Side-chain choices in a minibinder for a GH3 C-terminal domain-containing protein

A tyrosine, an aromatic ring tipped with a hydroxyl, stands out in the leucine-rich site studied here. The site spans strands, helices and loops of the target, a GH3 C-terminal domain-containing protein from Pseudomonadota.

Target sequence: MQDGLLLSGALPVTLLALDEARGRTPGYVLLVECDEGVPDQRRLAMQNDLATQVEKALQANFHYKLARELGQLQHAACVALPHMRQIYMDQCRERGMIEGNIKIEPLRHWRGAVPAMLRESLDA

Starting binder, 94 residues: SSDADVERFLRGLSPEARRLYERHPDSGLAALLALMVDQPDLAVAILLSLAGATIESSRVEAVDGGREFRVHVDYTDRDGRRRRETYTVALDLN

Predicted complex (target, then binder):
């Protein structure tokens, strides 16, 4: 039994190149939408597994690997929430980054603070 | 990290990524952005793979002076259907 956490309907939304600036080391964060009602223990396990998979994929890039060795980037992370697509779209609209039903970009440089929901999950 | 490590890092970058790095002296930010410039198709590959797709081919097109990349992907989705899509990866450098 491997990677079964995604088989329960979890869907990747986007990969953030997160740059909150002062006081925090930048890094990549995978946003994933999961089913409502998933127990917190399972959601945390899903986040850890997906973060590991993303980190492994990023480590194949020479410059990413070197930046990690130099302490310039933190380990990849993952936040899994119900309704994540809507949460992300609402935040993009609030910041003036998208109009209407535009396709979500696979990689977004995110400068500045993230919503409290995402921050709380990243700090856990 | 030493000056030698930073110089090795810079020497391996494409000209576009190097120019970006030089405009952003915060090495953490520069490292973050260098991946987006050197391999903008990597994020697309990660997301598609996690969604169960198999990438058949990809091509990266730099536009707007290297501040935006169009990633053209030919892939087979989880259901076995062939898809061709273009994704945008844009750098916000201000």
């Amino acid at each position: 039994m491997q990677d079964g956490l995604l088989l329960s309907g979890a869907l990747p939304v986007t990969l953030l190149a997160l740059d909150e600036a002062r006081g925090r080391t930048p890094g990549y964060v995978l946003l994933v939408e999961c089913d409502e009602g998933v127990p917190d223990q399972r959601r945390l396990a899903m986040q850890n597994d997906l973060a590991t998979q993303v980190e492994k994929a990023l480590q194949a890039n020479f410059h990413y690997k070197l930046a990690r060795e130099l302490g310039q980037l933190q380990h990849a992370a993952c936040v899994a929430l119900p309704h994540m697509r809507q949460i992300y779209m609402d935040q993009c609209r609030e910041r003036g980054m998208i109009e209407g039903n535009i396709k979500i970009e696979p990689l977004r440089h995110w400068r500045g603070a993230v919503p409290a929901m995402l921050r709380e999950s990243l700090d856990a | 990290s030493s000056d030698a490590d930073v110089e090795r890092f810079l020497r391996g970058l494409s000209p576009e990524a190097r120019r970006l790095y030089e405009r952003h002296p915060d090495s953490g930010l520069a490292a973050l952005l260098a991946l987006m410039v050197d391999q903008p198709d990597l994020a697309v590959a990660i997301l598609l793979s996690l969604a169960g797709a198999t990438i058949e081919s990809s091509r990266v097109e730099a536009v707007d002076g290297g501040r935006e990349f169009r990633v053209h992907v030919d892939y087979t989705d989880r259901d076995g259907r062939r898809r061709r899509e273009t994704y945008t990866v844009a750098l916000d450098l201000n």

Every structure and binding outcome here comes from computation, not experiment.

The binder meets the target mainly through its helices 3 and 4 and strand 3. Each design makes two substitutions in the running best, initially the starting binder, so the effect of either alone is an inference. Target residues are labelled as such; all others are the binder's.

Design 1. F9→L + A43→I leaves predicted binding about the same. In helix 1, leucine touches target H63 and L66 as phenylalanine does. In helix 4, isoleucine keeps alanine's contact with target L107 and also reaches target L15. Both hydrophobic replacements seem to fit without advantage, and neither is kept.

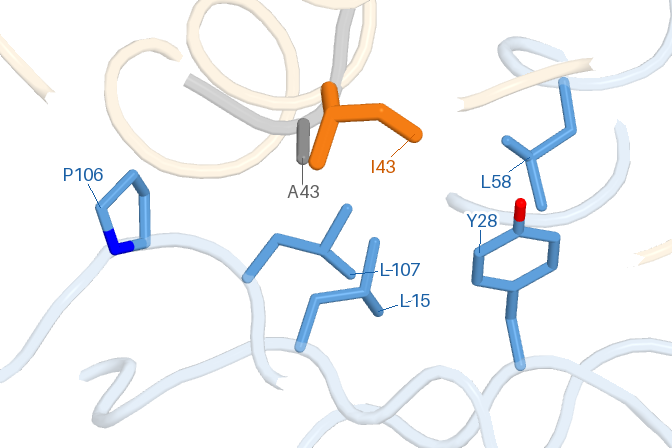
A43→I near target L15 and L107, with the old side chain gray, the new one orange and target residues blue. Each close-up shows one of several predicted models, with close polar atoms joined by dashes; the text goes by what most predictions agree on, which may be fewer bonds.

Design 2. R8→S + A51→E gives a large predicted loss and is dropped. Beforehand, R8 in helix 1 only grazes target L66, and A51 in helix 4 grazes target P12. The variant cannot be placed reliably on the target, so its contacts are unknown. Possibly the nonpolar surroundings of target P12 cannot accommodate a larger, charged side chain.

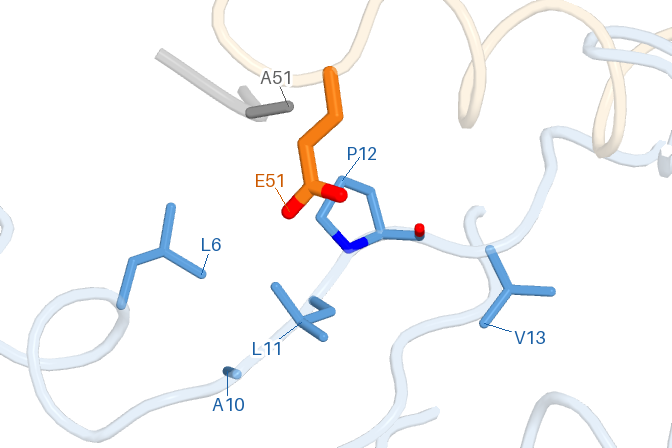
A51→E, laid onto the earlier design's pose, near target L11, P12 and V13.

Design 3. With L32→K + L47→M, predicted binding hardly moves. In helix 3, lysine gives up leucine's contact with target A17 but forms a salt bridge with target D19. In helix 4, methionine retains target T14 and P106 and extends to target P12, V13 and L30. T86 loses its backbone hydrogen bond to target K103, so the changes may offset one another. The pair is not kept.

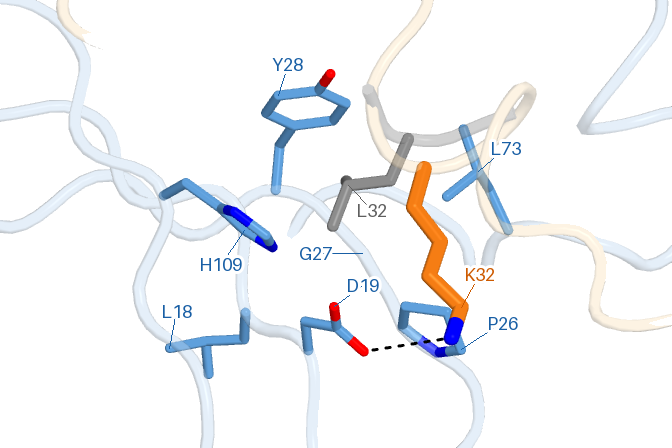
L32→K among target D19, P26, Y28 and L73.

Design 4. L42→R + V89→S is predicted to impair binding and is set aside. L42 in helix 4 rests against target L58, whereas arginine hydrogen-bonds to the backbone of target A57. On strand 3, serine keeps little of valine's contact with target L107. The new polar bond probably cannot repay the lost hydrophobic packing.

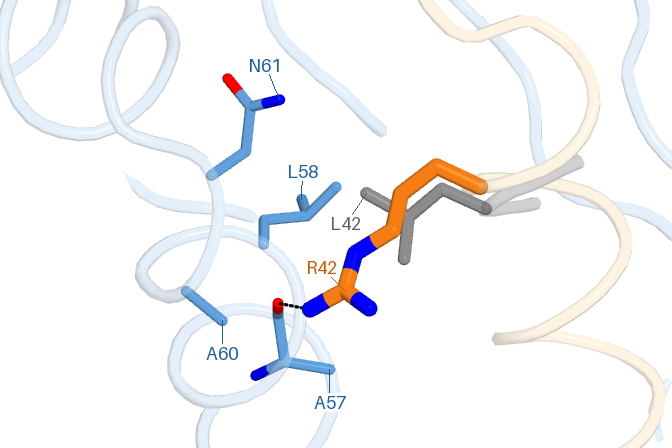
L42→R beside target A57, L58 and N61.

Design 5. R8→I + Y21→Q makes no clear difference to predicted binding. Position 8 skims target L66 with either side chain, while position 21, in helix 2, loses a faint contact with target Q72. Both appear peripheral, and the starting binder remains the running best.

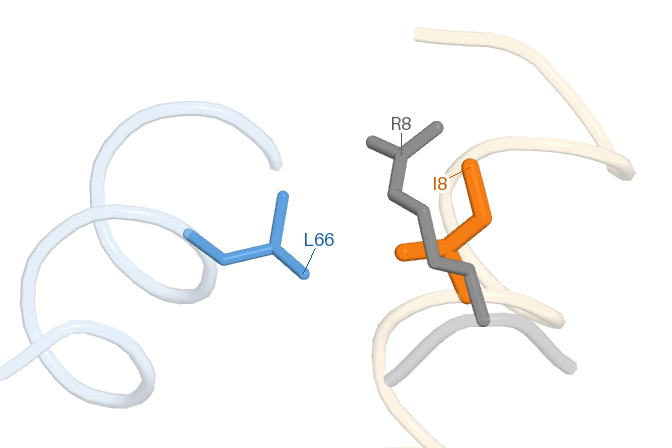
R8→I next to target L66.

Design 6. L35→V + Y87→F brings a predicted gain and becomes the running best. In helix 3, L35 touches target Y28, N61 and Y64; the shorter, branched valine sits against target H63 and Y64. On strand 3, phenylalanine keeps tyrosine's contact with target P106, suggesting that the hydroxyl is dispensable. Valine may fit the target's rings more comfortably, but the contacts do not settle the cause.

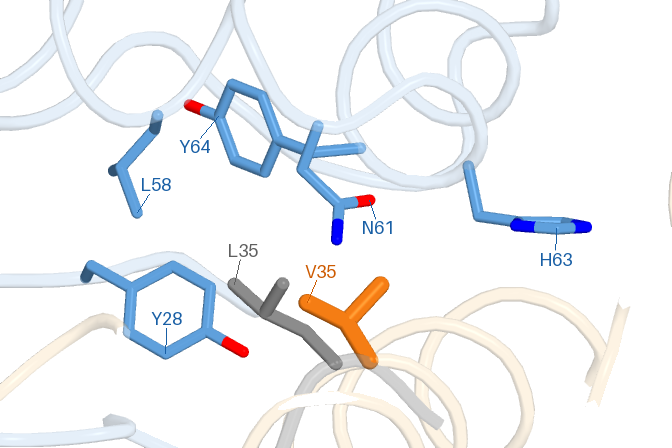
L35→V among target Y28, N61, H63 and Y64.

Design 7. A large predicted loss follows L33→V + I46→W, and the pair is discarded. In helix 3, valine lacks leucine's contact with target H109. In helix 4, I46 lies against target A57 and L58, while tryptophan keeps the former, leaves the latter and reaches target Q53 and V54. Its ring may be too bulky to seat well on this target helix.

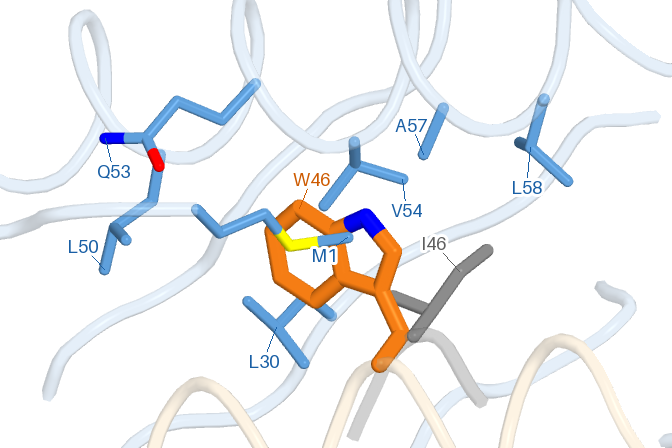
I46→W beside target Q53, V54, A57 and L58.

Design 8. D5→I + L47→K is predicted to impair binding severely and is not kept. Position 5, in helix 1, shifts from target L70 to target L66. Lysine at 47 leaves target T14, lies along target P12 and P106, and hydrogen-bonds to the backbone of target V13. A likely cost is partly burying a positive charge with no acidic partner.

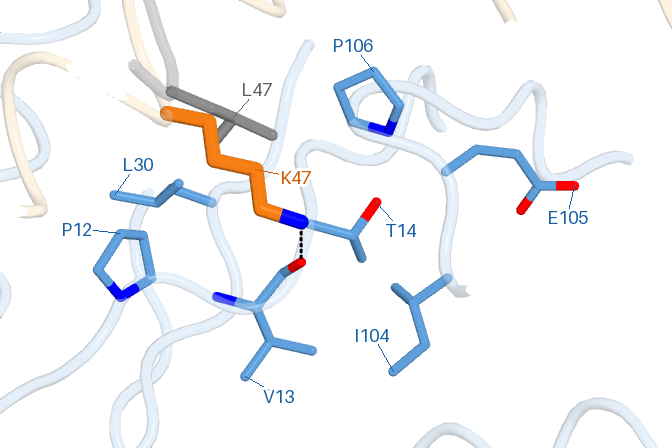
L47→K near target P12, V13, T14 and P106.

Design 9. V35→F + L50→Y produces a large predicted loss, so the running best stands. Phenylalanine trades target H63 for target Y28, L58 and N61. In helix 4, tyrosine keeps leucine's contacts with target L5 and L30, adds target P12, Q53 and V54, and hydrogen-bonds to the target backbone. Touching more residues need not mean fitting better: these rings may crowd the interface.

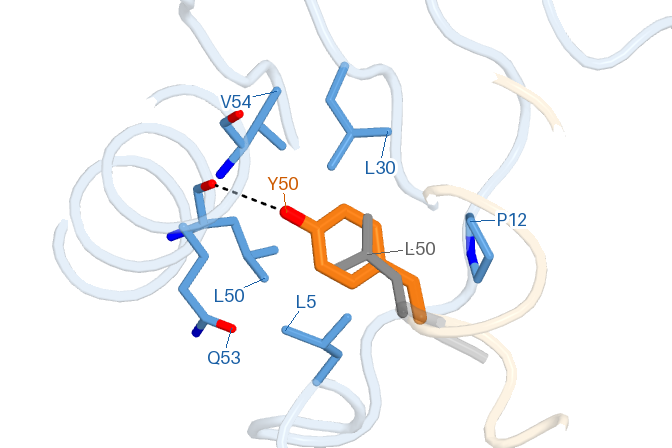
Binder L50→Y among target L5, P12, L30, Q53 and V54.

Design 10. M36→E + S49→N is predicted to improve binding, and both substitutions are carried forward. In helix 3, methionine touches target A17, L107 and H109. Glutamate keeps the latter two and adds hydrogen bonds to target Y28 and H109, whose polar groups plausibly suit a carboxylate. Nearby, D38 gains a hydrogen bond to target N61. Position 49, in helix 4, merely loses a glancing contact with target M1, making glutamate the likelier contributor.

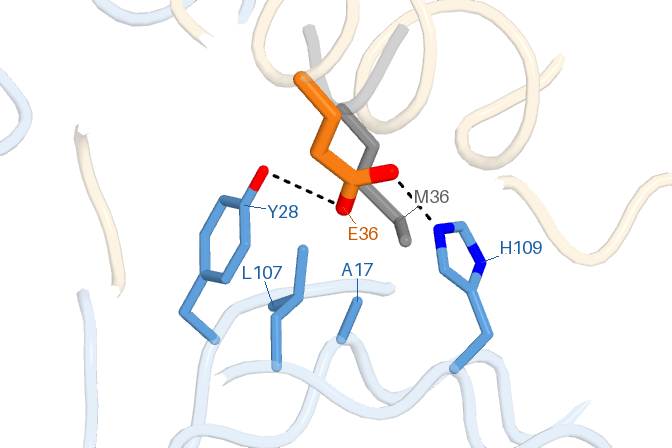
M36→E with target A17, Y28, L107 and H109.

Design 11. After F9→I + F87→Q, predicted binding is essentially unchanged, as is the running best. Isoleucine loses the contact of F9 with target H63, while glutamine still lies against target P106. Neither aromatic ring appears essential, although a new contact between L93 and target H109 may compensate.

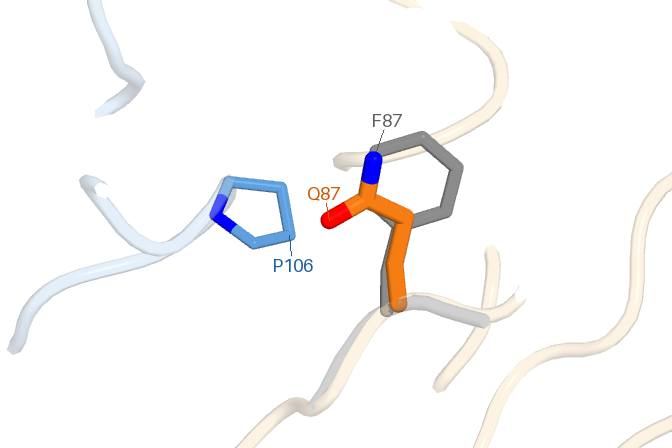
F87→Q beside target P106.

Design 12. I46→V + T88→W gives a predicted loss and is dropped. Valine, one carbon smaller, touches target V54 in place of target A57 and L58. On strand 3, tryptophan only brushes target E105 and P106, as threonine does. The altered packing at 46 is the more evident explanation.

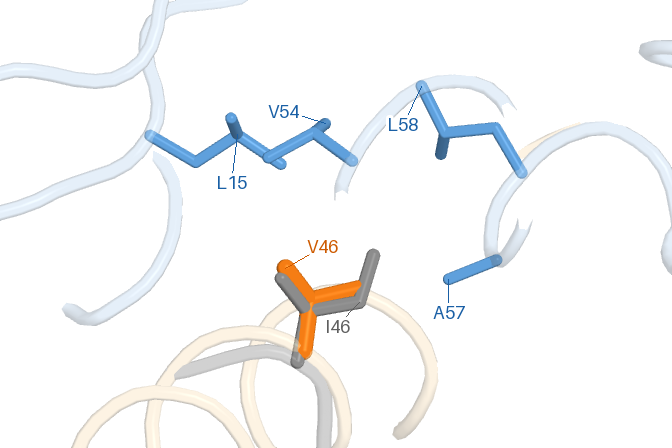
I46→V near target V54, A57 and L58.

Design 13. E36→D + I46→A is predicted to impair binding and is not retained. Aspartate preserves the hydrogen bonds to target Y28 and H109, though D38 loses its bond to target N61. Alanine gives up target L58 and scarcely reaches target A57. Together with designs 7 and 12, this suggests that isoleucine suits position 46 better than the larger or smaller alternatives.

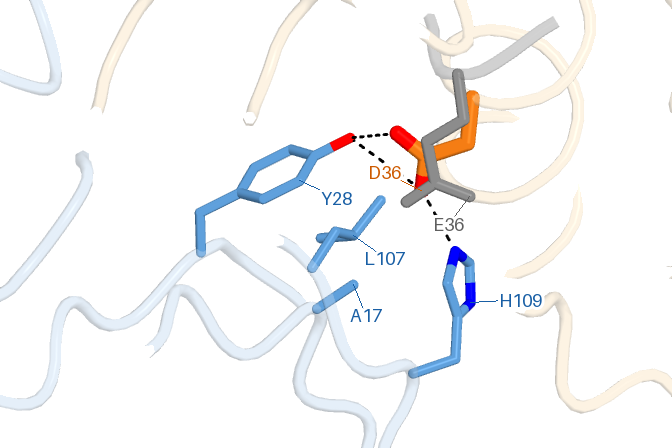
E36→D among target Y28, L107 and H109.

Design 14. A90→L + D92→K yields neither a predicted gain nor a loss. On strand 3, leucine stays as marginal to the interface as alanine. In the following loop, lysine gives up aspartate's contact with target H109 and its salt bridge to target R111. That bridge seems to matter little, as is common for charge pairs exposed to water. The running best stays.

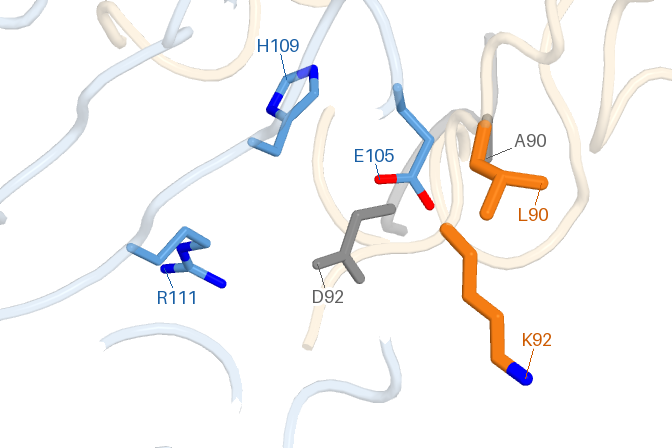
A90→L + D92→K near target E105, H109 and R111.

Design 15. For L32→I + V35→N, the result is a predicted loss, and neither is kept. Isoleucine retains target A17 and L73 but exchanges target Y28 for target H109. Asparagine keeps valine's neighbours and adds hydrogen bonds to target Y28 and the backbone of target Y64. Those bonds may not repay stripping water from the amide, or the changed branching at 32 may fit poorly.

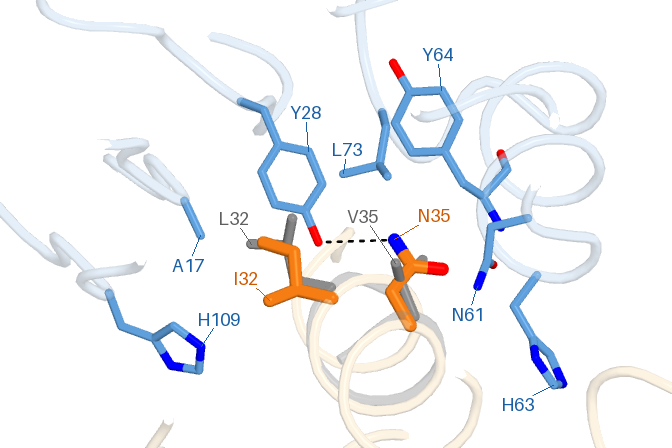
L32→I + V35→N with target A17, Y28, H63, Y64 and L73.

Design 16. G28→A + E36→L leads to a predicted loss and is set aside. In helix 3, alanine firms up glycine's faint contacts with target P26 and Q72, while A31 loses target L73. Leucine still touches target L107 but cannot make the side-chain hydrogen bonds to target Y28 and H109. This supports the inference that position 36 benefits from a hydrogen-bond acceptor.

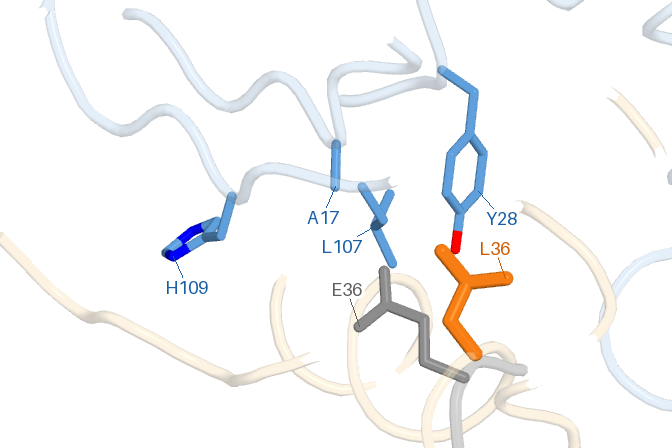
E36→L beside target Y28, L107 and H109.

Design 17. L32→F + L47→Q leaves predicted binding level with the running best and is not adopted. Phenylalanine keeps leucine's partners and spreads onto target L18, P26, G27 and H109. Glutamine touches target P12 and T14 and hydrogen-bonds to the backbone of target P106, while binder L50 loses target L30. Position 47 apparently tolerates a neutral polar group, pointing to charge as a possible problem in design 8.

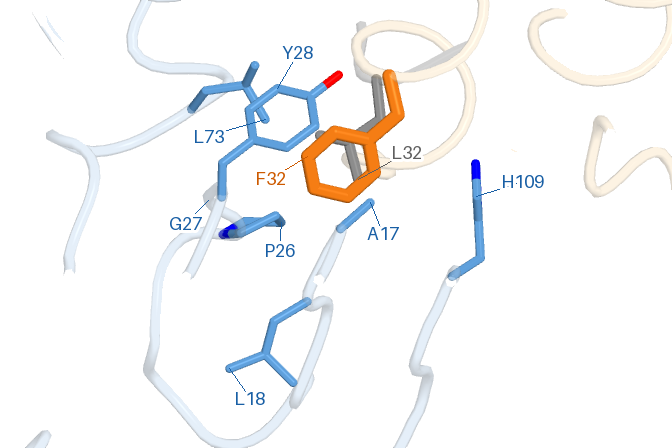
L32→F among target A17, P26, Y28, L73 and H109.

Design 18. L13→Q + L47→V delivers a predicted gain and becomes the running best. In a loop, L13 has no stable target contact, whereas glutamine hydrogen-bonds to target H63. Valine keeps target P106 and trades target T14 for target P12. On strand 3, T86 and T88 gain backbone hydrogen bonds to target K103 and E105, respectively. The smaller side chain may let that strand settle closer, though either substitution could account for the gain.

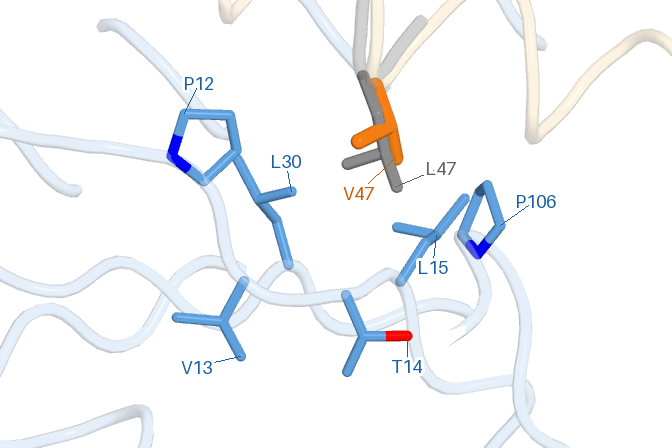
L47→V near target P12, T14 and P106.

Design 18 is the best overall, with a confidently modelled interface and a large predicted gain over the start. It carries L13→Q + L35→V + M36→E + L47→V + S49→N + Y87→F.

Final sequence: SSDADVERFLRGQSPEARRLYERHPDSGLAALLAVEVDQPDLAVAIVLNLAGATIESSRVEAVDGGREFRVHVDYTDRDGRRRRETFTVALDLN

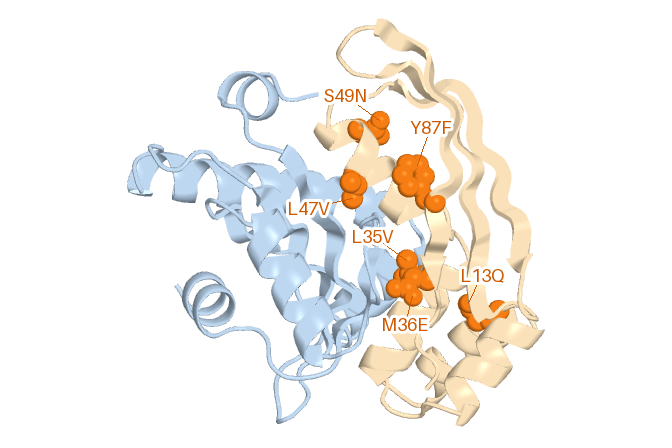
The final complex, with the target pale blue, the binder pale orange and side chains that differ from the start as orange spheres.

Against this target, the predictions favor moderately sized hydrophobic side chains on helices 3 and 4. These include V35 against target H63 and Y64, L42 against target L58, I46 against target A57 and L58, and V47 against target P12 and P106. Position 46 looks especially particular about size. L32, beside target A17, Y28 and L73, seems more adaptable, as does F87.

They also favor well-placed polar partners: E36 for target H109, Q13 for target H63, and D38 and Q39 for target N61, with strand 3 making backbone hydrogen bonds to target K103 and E105. With the caution that substitutions come in pairs, they argue against bulky rings at binder positions 35, 46 and 50, charges at 42, 47 and 51, asparagine at 35, leucine at 36, and a smaller side chain at 46.